# Side-chain changes in a nanobody against integration host factor subunit alpha

The site posed a problem of mixed chemistry: a binder had to cover hydrophobic side chains on helices and a neighbouring strand while accommodating the acidic and basic groups among them. The target was integration host factor subunit alpha from Thermodesulfobacteriota, and the binder was a 122-residue nanobody. All structures and outcomes were computed, not measured, and real binding may differ.

Target sequence: MRPKTFTKRELARRLHERFGFSERSMYRLVEVLLEEIKTALERGEEVKIVHFGSFRVHYRKPRRGVNPRTGEPMIIPGAKTVLFRAAPTLKASLHAQE

Starting nanobody: QVQLQESGGGLVQAGGSLRLSCAVSGSSFLSLIEGWYRQAPGKQREFVASIDIFGDTRYRDSVKGRFTISRDNAKNTVYLQMNSLKPEDTAVYYCNAFAIASGLPFYIYDYWGQGTQVTVSS

The two are predicted to dock like this:
Amino acid sequence: MRPKTFTKRELARRLHERFGFSERSMYRLVEVLLEEIKTALERGEEVKIVHFGSFRVHYRKPRRGVNPRTGEPMIIPGAKTVLFRAAPTLKASLHAQE
Amino acid sequence: QVQLQESGGGLVQAGGSLRLSCAVSGSSFLSLIEGWYRQAPGKQREFVASIDIFGDTRYRDSVKGRFTISRDNAKNTVYLQMNSLKPEDTAVYYCNAFAIASGLPFYIYDYWGQGTQVTVSS
Repeated sequence: MRPKTFTKRELARRLHERFGFSERSMYRLVEVLLEEIKTALERGEEVKIVHFGSFRVHYRKPRRGVNPRTGEPMIIPGAKTVLFRAAPTLKASLHAQE
Repeated sequence: QVQLQESGGGLVQAGGSLRLSCAVSGSSFLSLIEGWYRQAPGKQREFVASIDIFGDTRYRDSVKGRFTISRDNAKNTVYLQMNSLKPEDTAVYYCNAFAIASGLPFYIYDYWGQGTQVTVSS
């Protein structure tokens, strides 16, 4: 059985229920929000959502490794990643369900 | 820090008009949805009007045709023009904004004003 996934469409539906604008408009609004977050992260800015958490860009350094197909040494190139850190209030609300 | 402040409330006779203003103070922000809510004593807060980032508007049925929400982006101000006021419109009116405040860090928050009293006498 596949786990349930909360999607952009489900979020738009809930925003429609809360604010009364069409689901189509709320889907577009969600896309505007995500584009603003993406643009901020591309500039290296931290994105903080109060009472929810934060997103930040993390740089993983290049490192030595081995080629899993050949066993020979290789350099694993560095990469940017995005890390999420839950706010204390979010962590507390998750524990309240126990 | 973003703050919302309502003004323009007061006492008016039935059939009269008022214009409420909601001024936003603070640094750069992008409002996704702004709205007006009201609460009469002993009642739950209720929706009055809203405007989204695309300019689409919605109204509570009982105020359609009498109230108009609008936004002046240059002044960072949302207005509620209230015409043909009735005693049942008496309430504290709150402005609300769901908005992104730009900066470092980047904040997304649901903002509320402190309210302005509107009283409509018979």

Numbering is sequential along each chain. All changes were in the binder, and each mutant was built on the running best and compared with it.

## 1. Leu30→Tyr + Pro105→Arg

Leu30→Tyr + Pro105→Arg was predicted to come out behind the running best, then the starting design. Leu30 in CDR1 had rested against target Glu36, and Pro105 in CDR3 against target Lys48. The mutant could not be placed reliably. Arginine near lysine might have been repulsive, but the cause remained unresolved.

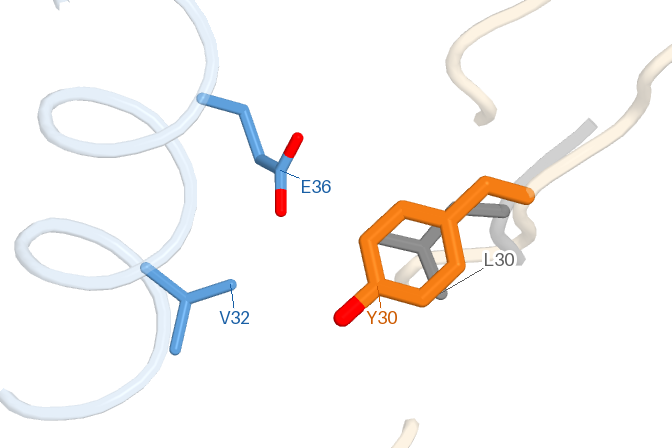
Leu30→Tyr near target Val32 and Glu36, with the old side chain gray, the new one orange and target residues blue. Throughout, dashed lines are the polar contacts of just the one model drawn; the text counts only contacts that most of the models share.

## 2. Pro105→Ser + Phe106→Leu

Pro105→Ser + Phe106→Leu was predicted to improve binding, and both CDR3 changes were carried forward. Ser105 gave up proline's contact with target Lys48 and only grazed target Glu46. Leu106 lost target Ile37 but retained target Glu36, Ala40 and Val47, along with backbone hydrogen bonds to target Glu46 and Lys48.

Binder Ile108 gained backbone bonds to target Lys48 and Val50, and binder Leu32 reached target Leu33, although binder Leu104 left target Glu45. A freer backbone and a smaller side chain may together have let CDR3 pair more fully with the target strand.

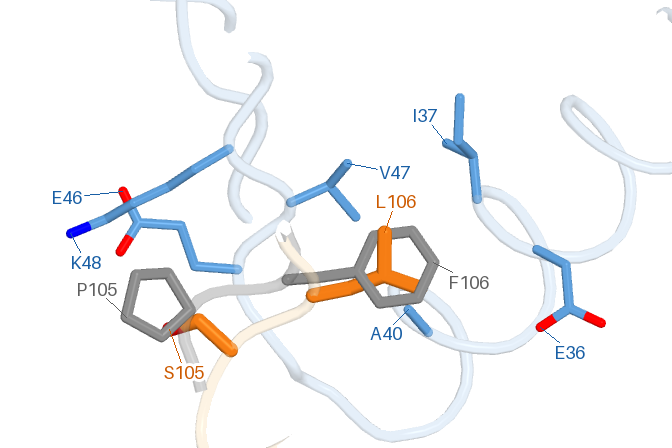
Pro105→Ser + Phe106→Leu near target Glu36, Ile37, Ala40, Glu46, Val47 and Lys48.

## 3. Leu32→Tyr + Ser102→Arg + Tyr107→Thr

With Leu32→Tyr + Ser102→Arg + Tyr107→Thr, binding was expected to be poorer. Tyr32 in CDR1 added target Val32 to its contacts with target Leu29 and Leu33. In CDR3, Arg102 formed a salt bridge with target Glu36 where serine had made no lasting contact, but lay near the like-charged target Arg43. Thr107 lost tyrosine's hydrogen bond and packing with target Lys48. Binder Ile33 also left target Phe21, and binder Leu106 left target Glu36, so the new contacts apparently failed to offset the losses.

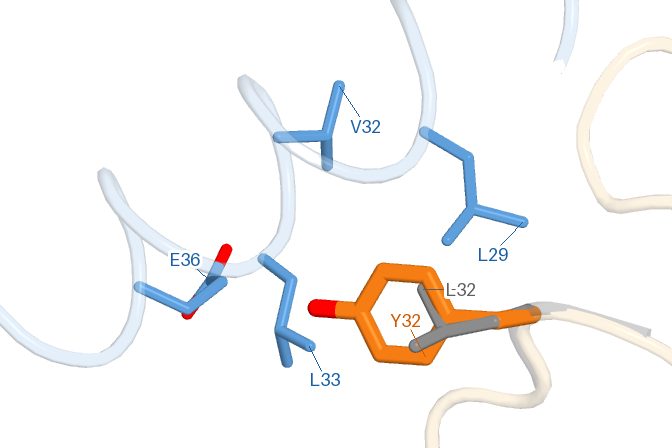
Leu32→Tyr near target Leu29, Val32, Leu33 and Glu36.

## 4. Asp56→Glu + Ile108→Leu

For Asp56→Glu + Ile108→Leu, the predicted outcome was a loss of affinity. In CDR2, the longer Glu56 kept its contacts with target Phe21 and Ser25 and added hydrogen bonds to target Ser22. In CDR3, Leu108 retained target Leu33 and Ile49 but lost target Ile37 and the backbone bonds to target Lys48 and Val50. The added polar contacts may have been a poor exchange for this packing and pairing.

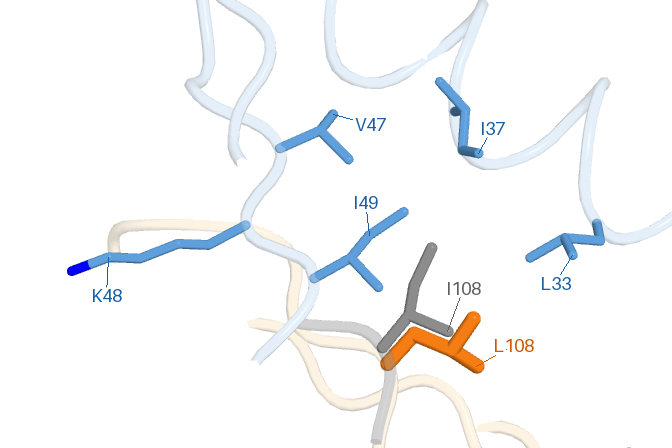
Ile108→Leu near target Leu33, Ile37, Val47, Lys48 and Ile49.

## 5. Tyr107→Thr + Ile108→Leu

Tyr107→Thr + Ile108→Leu was expected to come out about level with the running best, and was not kept. Thr107 only brushed target Lys48 and Val50. Leu108 again lost target Ile37, but its backbone bonds survived, and binder Arg58 gained a hydrogen bond to the backbone of target Gly20. Tyrosine's hydrogen bond to target Lys48 therefore seemed dispensable.

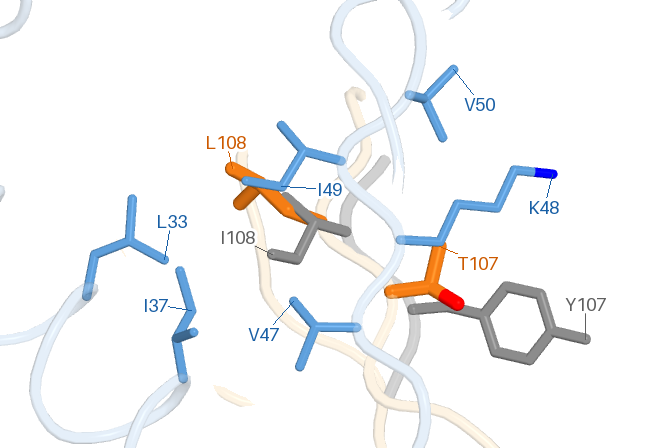
Tyr107→Thr + Ile108→Leu near target Leu33, Ile37 and Val47 through Val50.

## 6. Leu106→Glu + Tyr107→Arg

Leu106→Glu + Tyr107→Arg was predicted to impair binding. Glu106 kept the backbone bonds and formed a salt bridge with target Arg43, but lost packing against target Val47 and brought negative charge near target Glu36 and Glu45. Arg107 replaced a hydrogen bond to target Lys48 with a positive charge beside it. Repulsion plausibly outweighed the new ion pair.

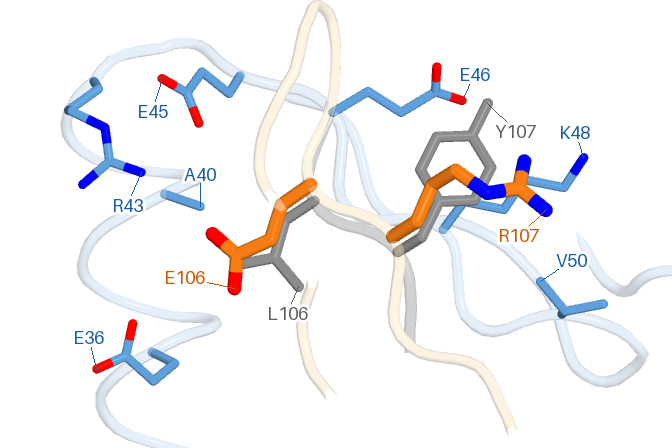
Leu106→Glu + Tyr107→Arg near target Glu36, Arg43, Glu45 and Lys48.

## 7. Leu32→Tyr + Asp56→Glu

With Leu32→Tyr + Asp56→Glu, binding was expected to be far poorer. Leu32 had lain against target Leu29 and Leu33, while Asp56 had touched target Phe21 and hydrogen-bonded to target Ser25. Both replacements were larger and might have crowded these sites, but no dependable complex emerged to show it.

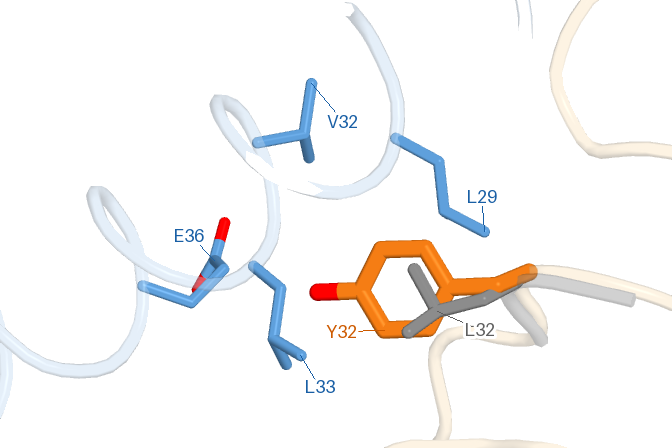
Leu32→Tyr near target Leu29, Val32, Leu33 and Glu36.

## 8. Ile100→His + Ser105→Tyr + Ile108→Asp

For Ile100→His + Ser105→Tyr + Ile108→Asp, all in CDR3, the prediction was a large loss of affinity. Ile100 had covered target Leu33 and Glu36, and Ile108 target Leu33, Ile37 and Ile49, whereas Ser105 was peripheral. No binding mode could be assigned with confidence. Burying aspartate among hydrocarbons would be costly, although the other changes may have contributed.

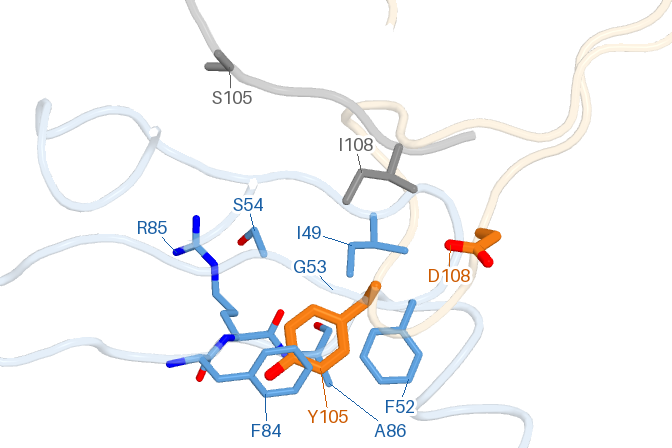
Ser105→Tyr + Ile108→Asp laid onto the earlier design's pose, with target Ile49, Phe52, Phe84 and Arg85 among the residues drawn.

## 9. Ser50→Ile + Phe54→Leu

Ser50→Ile + Phe54→Leu was predicted to fall far behind the running best. In CDR2, Ser50 had adjoined target Phe21, and Phe54 had spread across target Ser25, Arg28, Leu29 and Val32. The mutant's placement was uncertain. Leucine may have covered that helix face less well than a flat ring, or isoleucine may have crowded target Phe21.

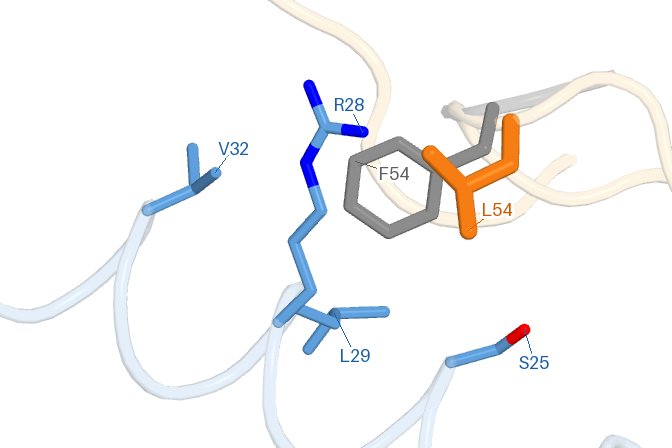
Phe54→Leu near target Ser25, Arg28, Leu29 and Val32.

## 10. Phe54→Arg + Leu106→Glu

Phe54→Arg + Leu106→Glu was computed to impair binding severely, and no reliable complex was obtained. In the previous arrangement, Arg54 would have faced target Arg28, and Glu106 target Glu36 and Glu45. Each change thus threatened to replace hydrophobic packing with repulsion.

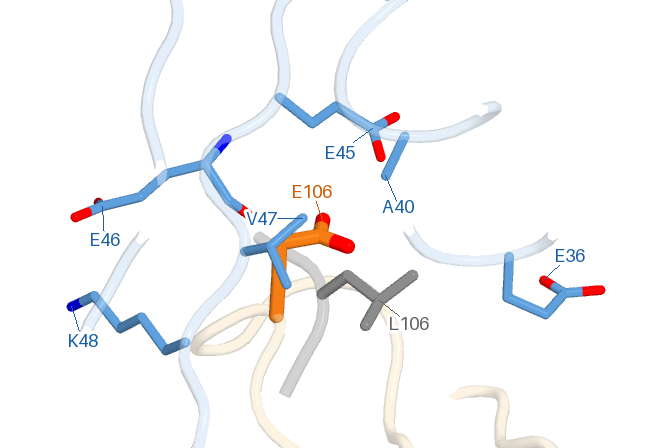
Leu106→Glu laid onto the earlier design's pose, near target Glu36, Ala40 and Glu45 through Lys48.

## 11. Phe54→Leu + Leu106→Met

With Phe54→Leu + Leu106→Met, binding was expected to be much poorer. Both side chains stayed hydrophobic, yet their fit against the target helices could no longer be established. Every mutant lacking Phe54 had fared very badly, suggesting that its ring mattered, though it was never changed alone.

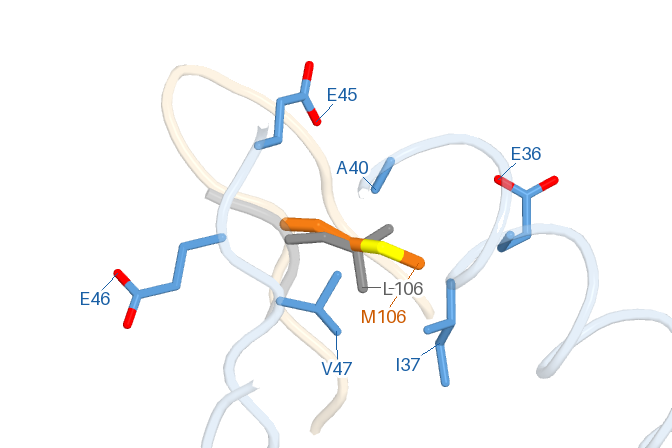
Leu106→Met near target Glu36, Ile37, Ala40, Glu45, Glu46 and Val47.

## 12. Ile33→Val + Ile51→Leu

For Ile33→Val + Ile51→Leu, the computed outcome was lower affinity. Ile33 in CDR1 had touched target Phe19, Phe21 and Leu29, whereas the shorter valine reached only Phe19. Position 51 in CDR2 merely skimmed target Phe21 with either residue. Binder Ser105 gained target Lys48, but binder Phe54 lost target Ser25 and binder Leu106 lost target Glu36. Reduced hydrophobic coverage was a plausible cause.

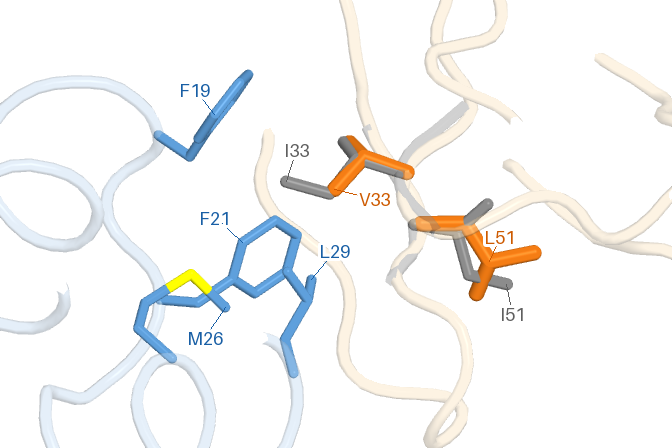
Ile33→Val + Ile51→Leu near target Phe19, Phe21, Met26 and Leu29.

## 13. Ile33→Val + Ile100→Val

Ile33→Val + Ile100→Val was expected to trail the running best. Val33 again reached only target Phe19, and Val100 largely withdrew from target Leu33 and Glu36. As before, binder Ser105 gained target Lys48 and binder Leu106 lost target Glu36. Trimming a carbon from each isoleucine appeared to loosen the packing.

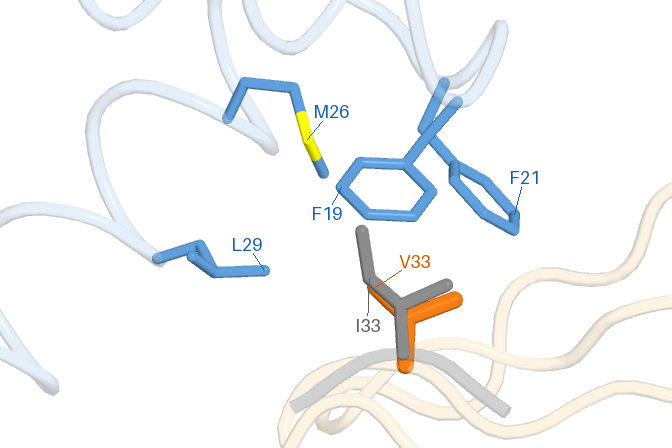
Ile33→Val near target Phe19, Phe21, Met26 and Leu29.

## 14. Asp52→Leu + Tyr107→Thr

Asp52→Leu + Tyr107→Thr was predicted to improve binding, and both changes were carried forward. In CDR2, Asp52 had held a carboxylate against the ring of target Phe21. Leucine gave that ring a nonpolar partner and also reached target Met26.

Thr107 again gave up its hold on target Lys48, while binder Ile33 lost target Phe19 and Phe21 and binder Phe54 lost target Ser25. Better-matched chemistry at position 52 was an attractive explanation, but that change was not isolated.

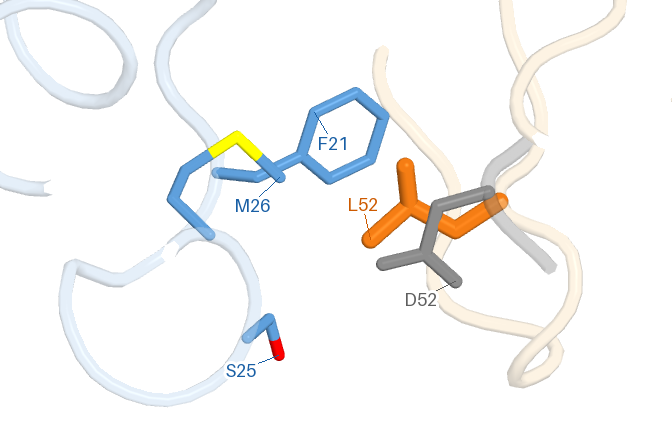
Asp52→Leu near target Phe21, Ser25 and Met26.

## 15. Leu32→Tyr + Asp56→Glu

With Leu32→Tyr + Asp56→Glu on the new running best, binding was expected to be poorer. This time the complex could be modelled: Tyr32 added target Val32, and Glu56 added a hydrogen bond to the backbone of target Ser22. Binder Leu30 lost target Glu36. The contacts, mostly gains, did not readily explain the decline.

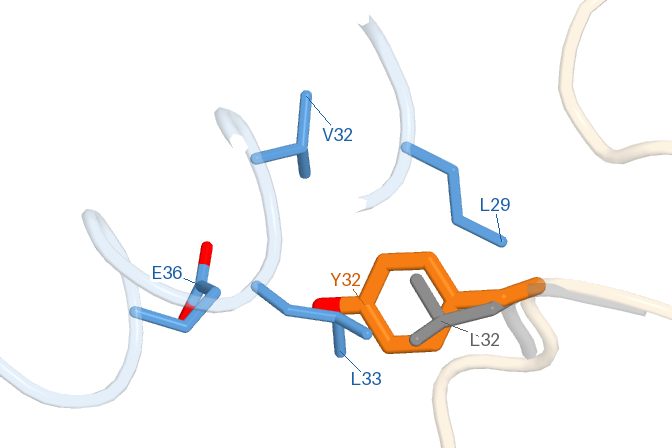
Leu32→Tyr near target Leu29, Val32, Leu33 and Glu36.

## 16. Asp56→Glu + Ile108→Leu

For Asp56→Glu + Ile108→Leu, the prediction was again a loss of affinity. Glu56 added hydrogen bonds to target Ser22, while Leu108 lost target Ile37 and the backbone bond to target Val50. Binder Leu52 gained target Leu29, but binder Leu32 lost target Leu33. Because Leu108 had been tolerated in mutant 5, the glutamate or the combination may have been responsible.

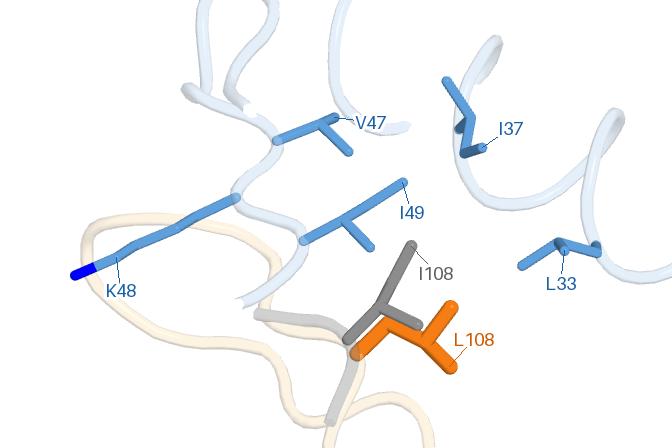
Ile108→Leu near target Leu33, Ile37, Val47, Lys48 and Ile49.

## 17. Thr57→Val + Ser102→Arg + Tyr109→Ser

Thr57→Val + Ser102→Arg + Tyr109→Ser was predicted to come out ahead of the running best, and all were carried forward. Val57 in CDR2, like threonine, scarcely met target Phe21. Ser109 in CDR3 maintained the contact with target Val50 without a ring. Arg102 formed a salt bridge with target Glu36, now without the close approach to target Arg43 seen in mutant 3. That ion pair may have driven the gain, although the changes were not separated.

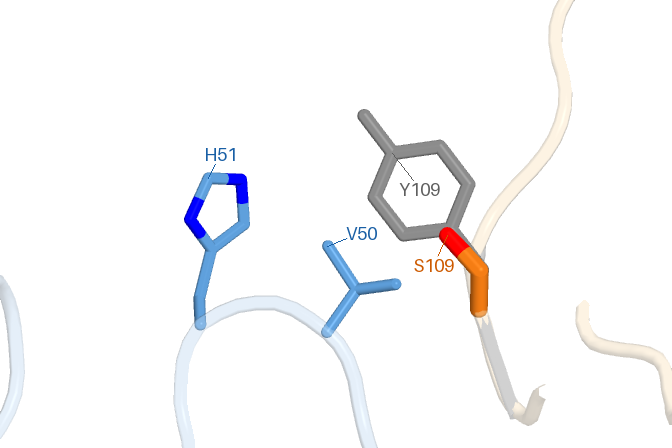
Tyr109→Ser near target Val50 and His51.

## 18. Asp56→Glu + Ile108→Leu + Ser109→Gly

Asp56→Glu + Ile108→Leu + Ser109→Gly was computed to weaken binding. Glu56 again bonded to the backbone of target Ser22. Leu108 kept its backbone bonds but lost target Ile37, and Gly109, lacking a side chain, made little contact with target Val50. Binder Leu52 gained target Leu29 as binder Leu32 lost target Leu33. Thinner CDR3 packing may have contributed, though the glutamate also remained a suspect.

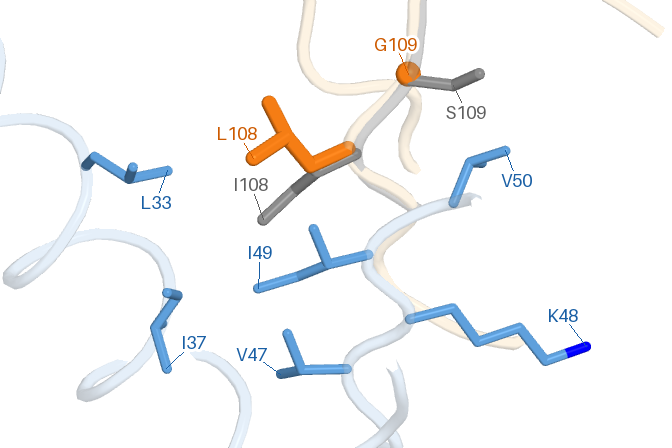
Ile108→Leu + Ser109→Gly near target Leu33, Ile37 and Val47 through Val50.

## 19. Ala99→Ile + Ala101→Val

With Ala99→Ile + Ala101→Val, binding was expected to be comparable, and neither change was kept. These CDR3 positions made no persistent target contact before or after. Binder Leu106 gained target Ile37 while binder Leu32 lost target Leu33. The added bulk apparently lay outside the interface.

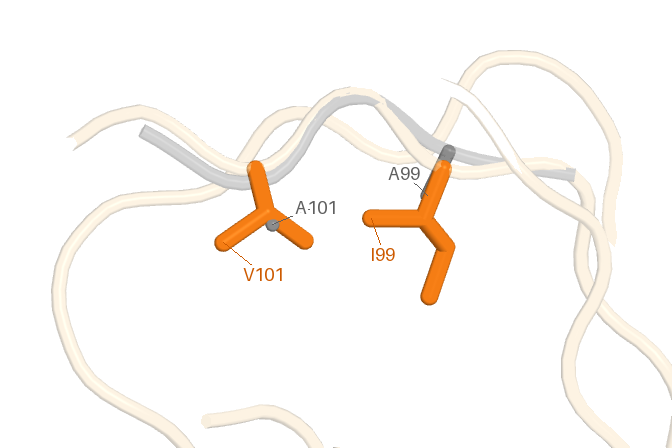
Ala99→Ile + Ala101→Val, with no target residue close enough to be drawn.

## The final design and what the predictions favored

Mutant 17 was the best overall, carrying Asp52→Leu + Thr57→Val + Ser102→Arg + Pro105→Ser + Phe106→Leu + Tyr107→Thr + Tyr109→Ser. It was predicted to bind far better than the starting design, with moderate confidence in the modelled interface.

Final nanobody: QVQLQESGGGLVQAGGSLRLSCAVSGSSFLSLIEGWYRQAPGKQREFVASILIFGDVRYRDSVKGRFTISRDNAKNTVYLQMNSLKPEDTAVYYCNAFAIARGLSLTISDYWGQGTQVTVSS

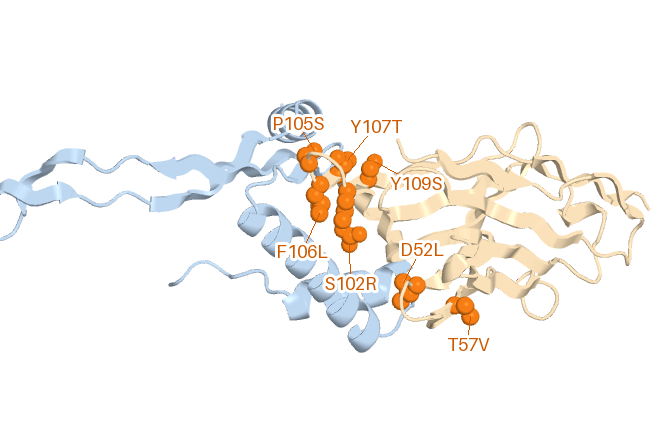
The final complex, with the target pale blue, the binder pale orange and side chains differing from the start as orange spheres.

Because changes were always combined, individual preferences remained inferences. In CDR1 and CDR2, the predictions favored hydrophobic coverage of the target: Leu32 and Ile33 against target Leu29, Leu52 against target Phe21 and Met26, and an aromatic Phe54 across target Arg28, Leu29 and Val32. The short Asp56 supplied a hydrogen bond to target Ser25.

In CDR3, they favored aliphatic side chains at 100, 106 and 108 over target Leu33, Ile37, Ala40, Val47 and Ile49, with the backbone of Leu106 and Ile108 paired to target Glu46, Lys48 and Val50. Arg102 offered a complementary charge to target Glu36, and small polar residues sufficed at 105, 107 and 109.

The predictions argued against replacing Phe54, shortening Ile33, placing acids at 106 or 108, or setting arginine beside target Lys48. Every mutant carrying Tyr32 or Glu56 also fell behind, even when it gained contacts.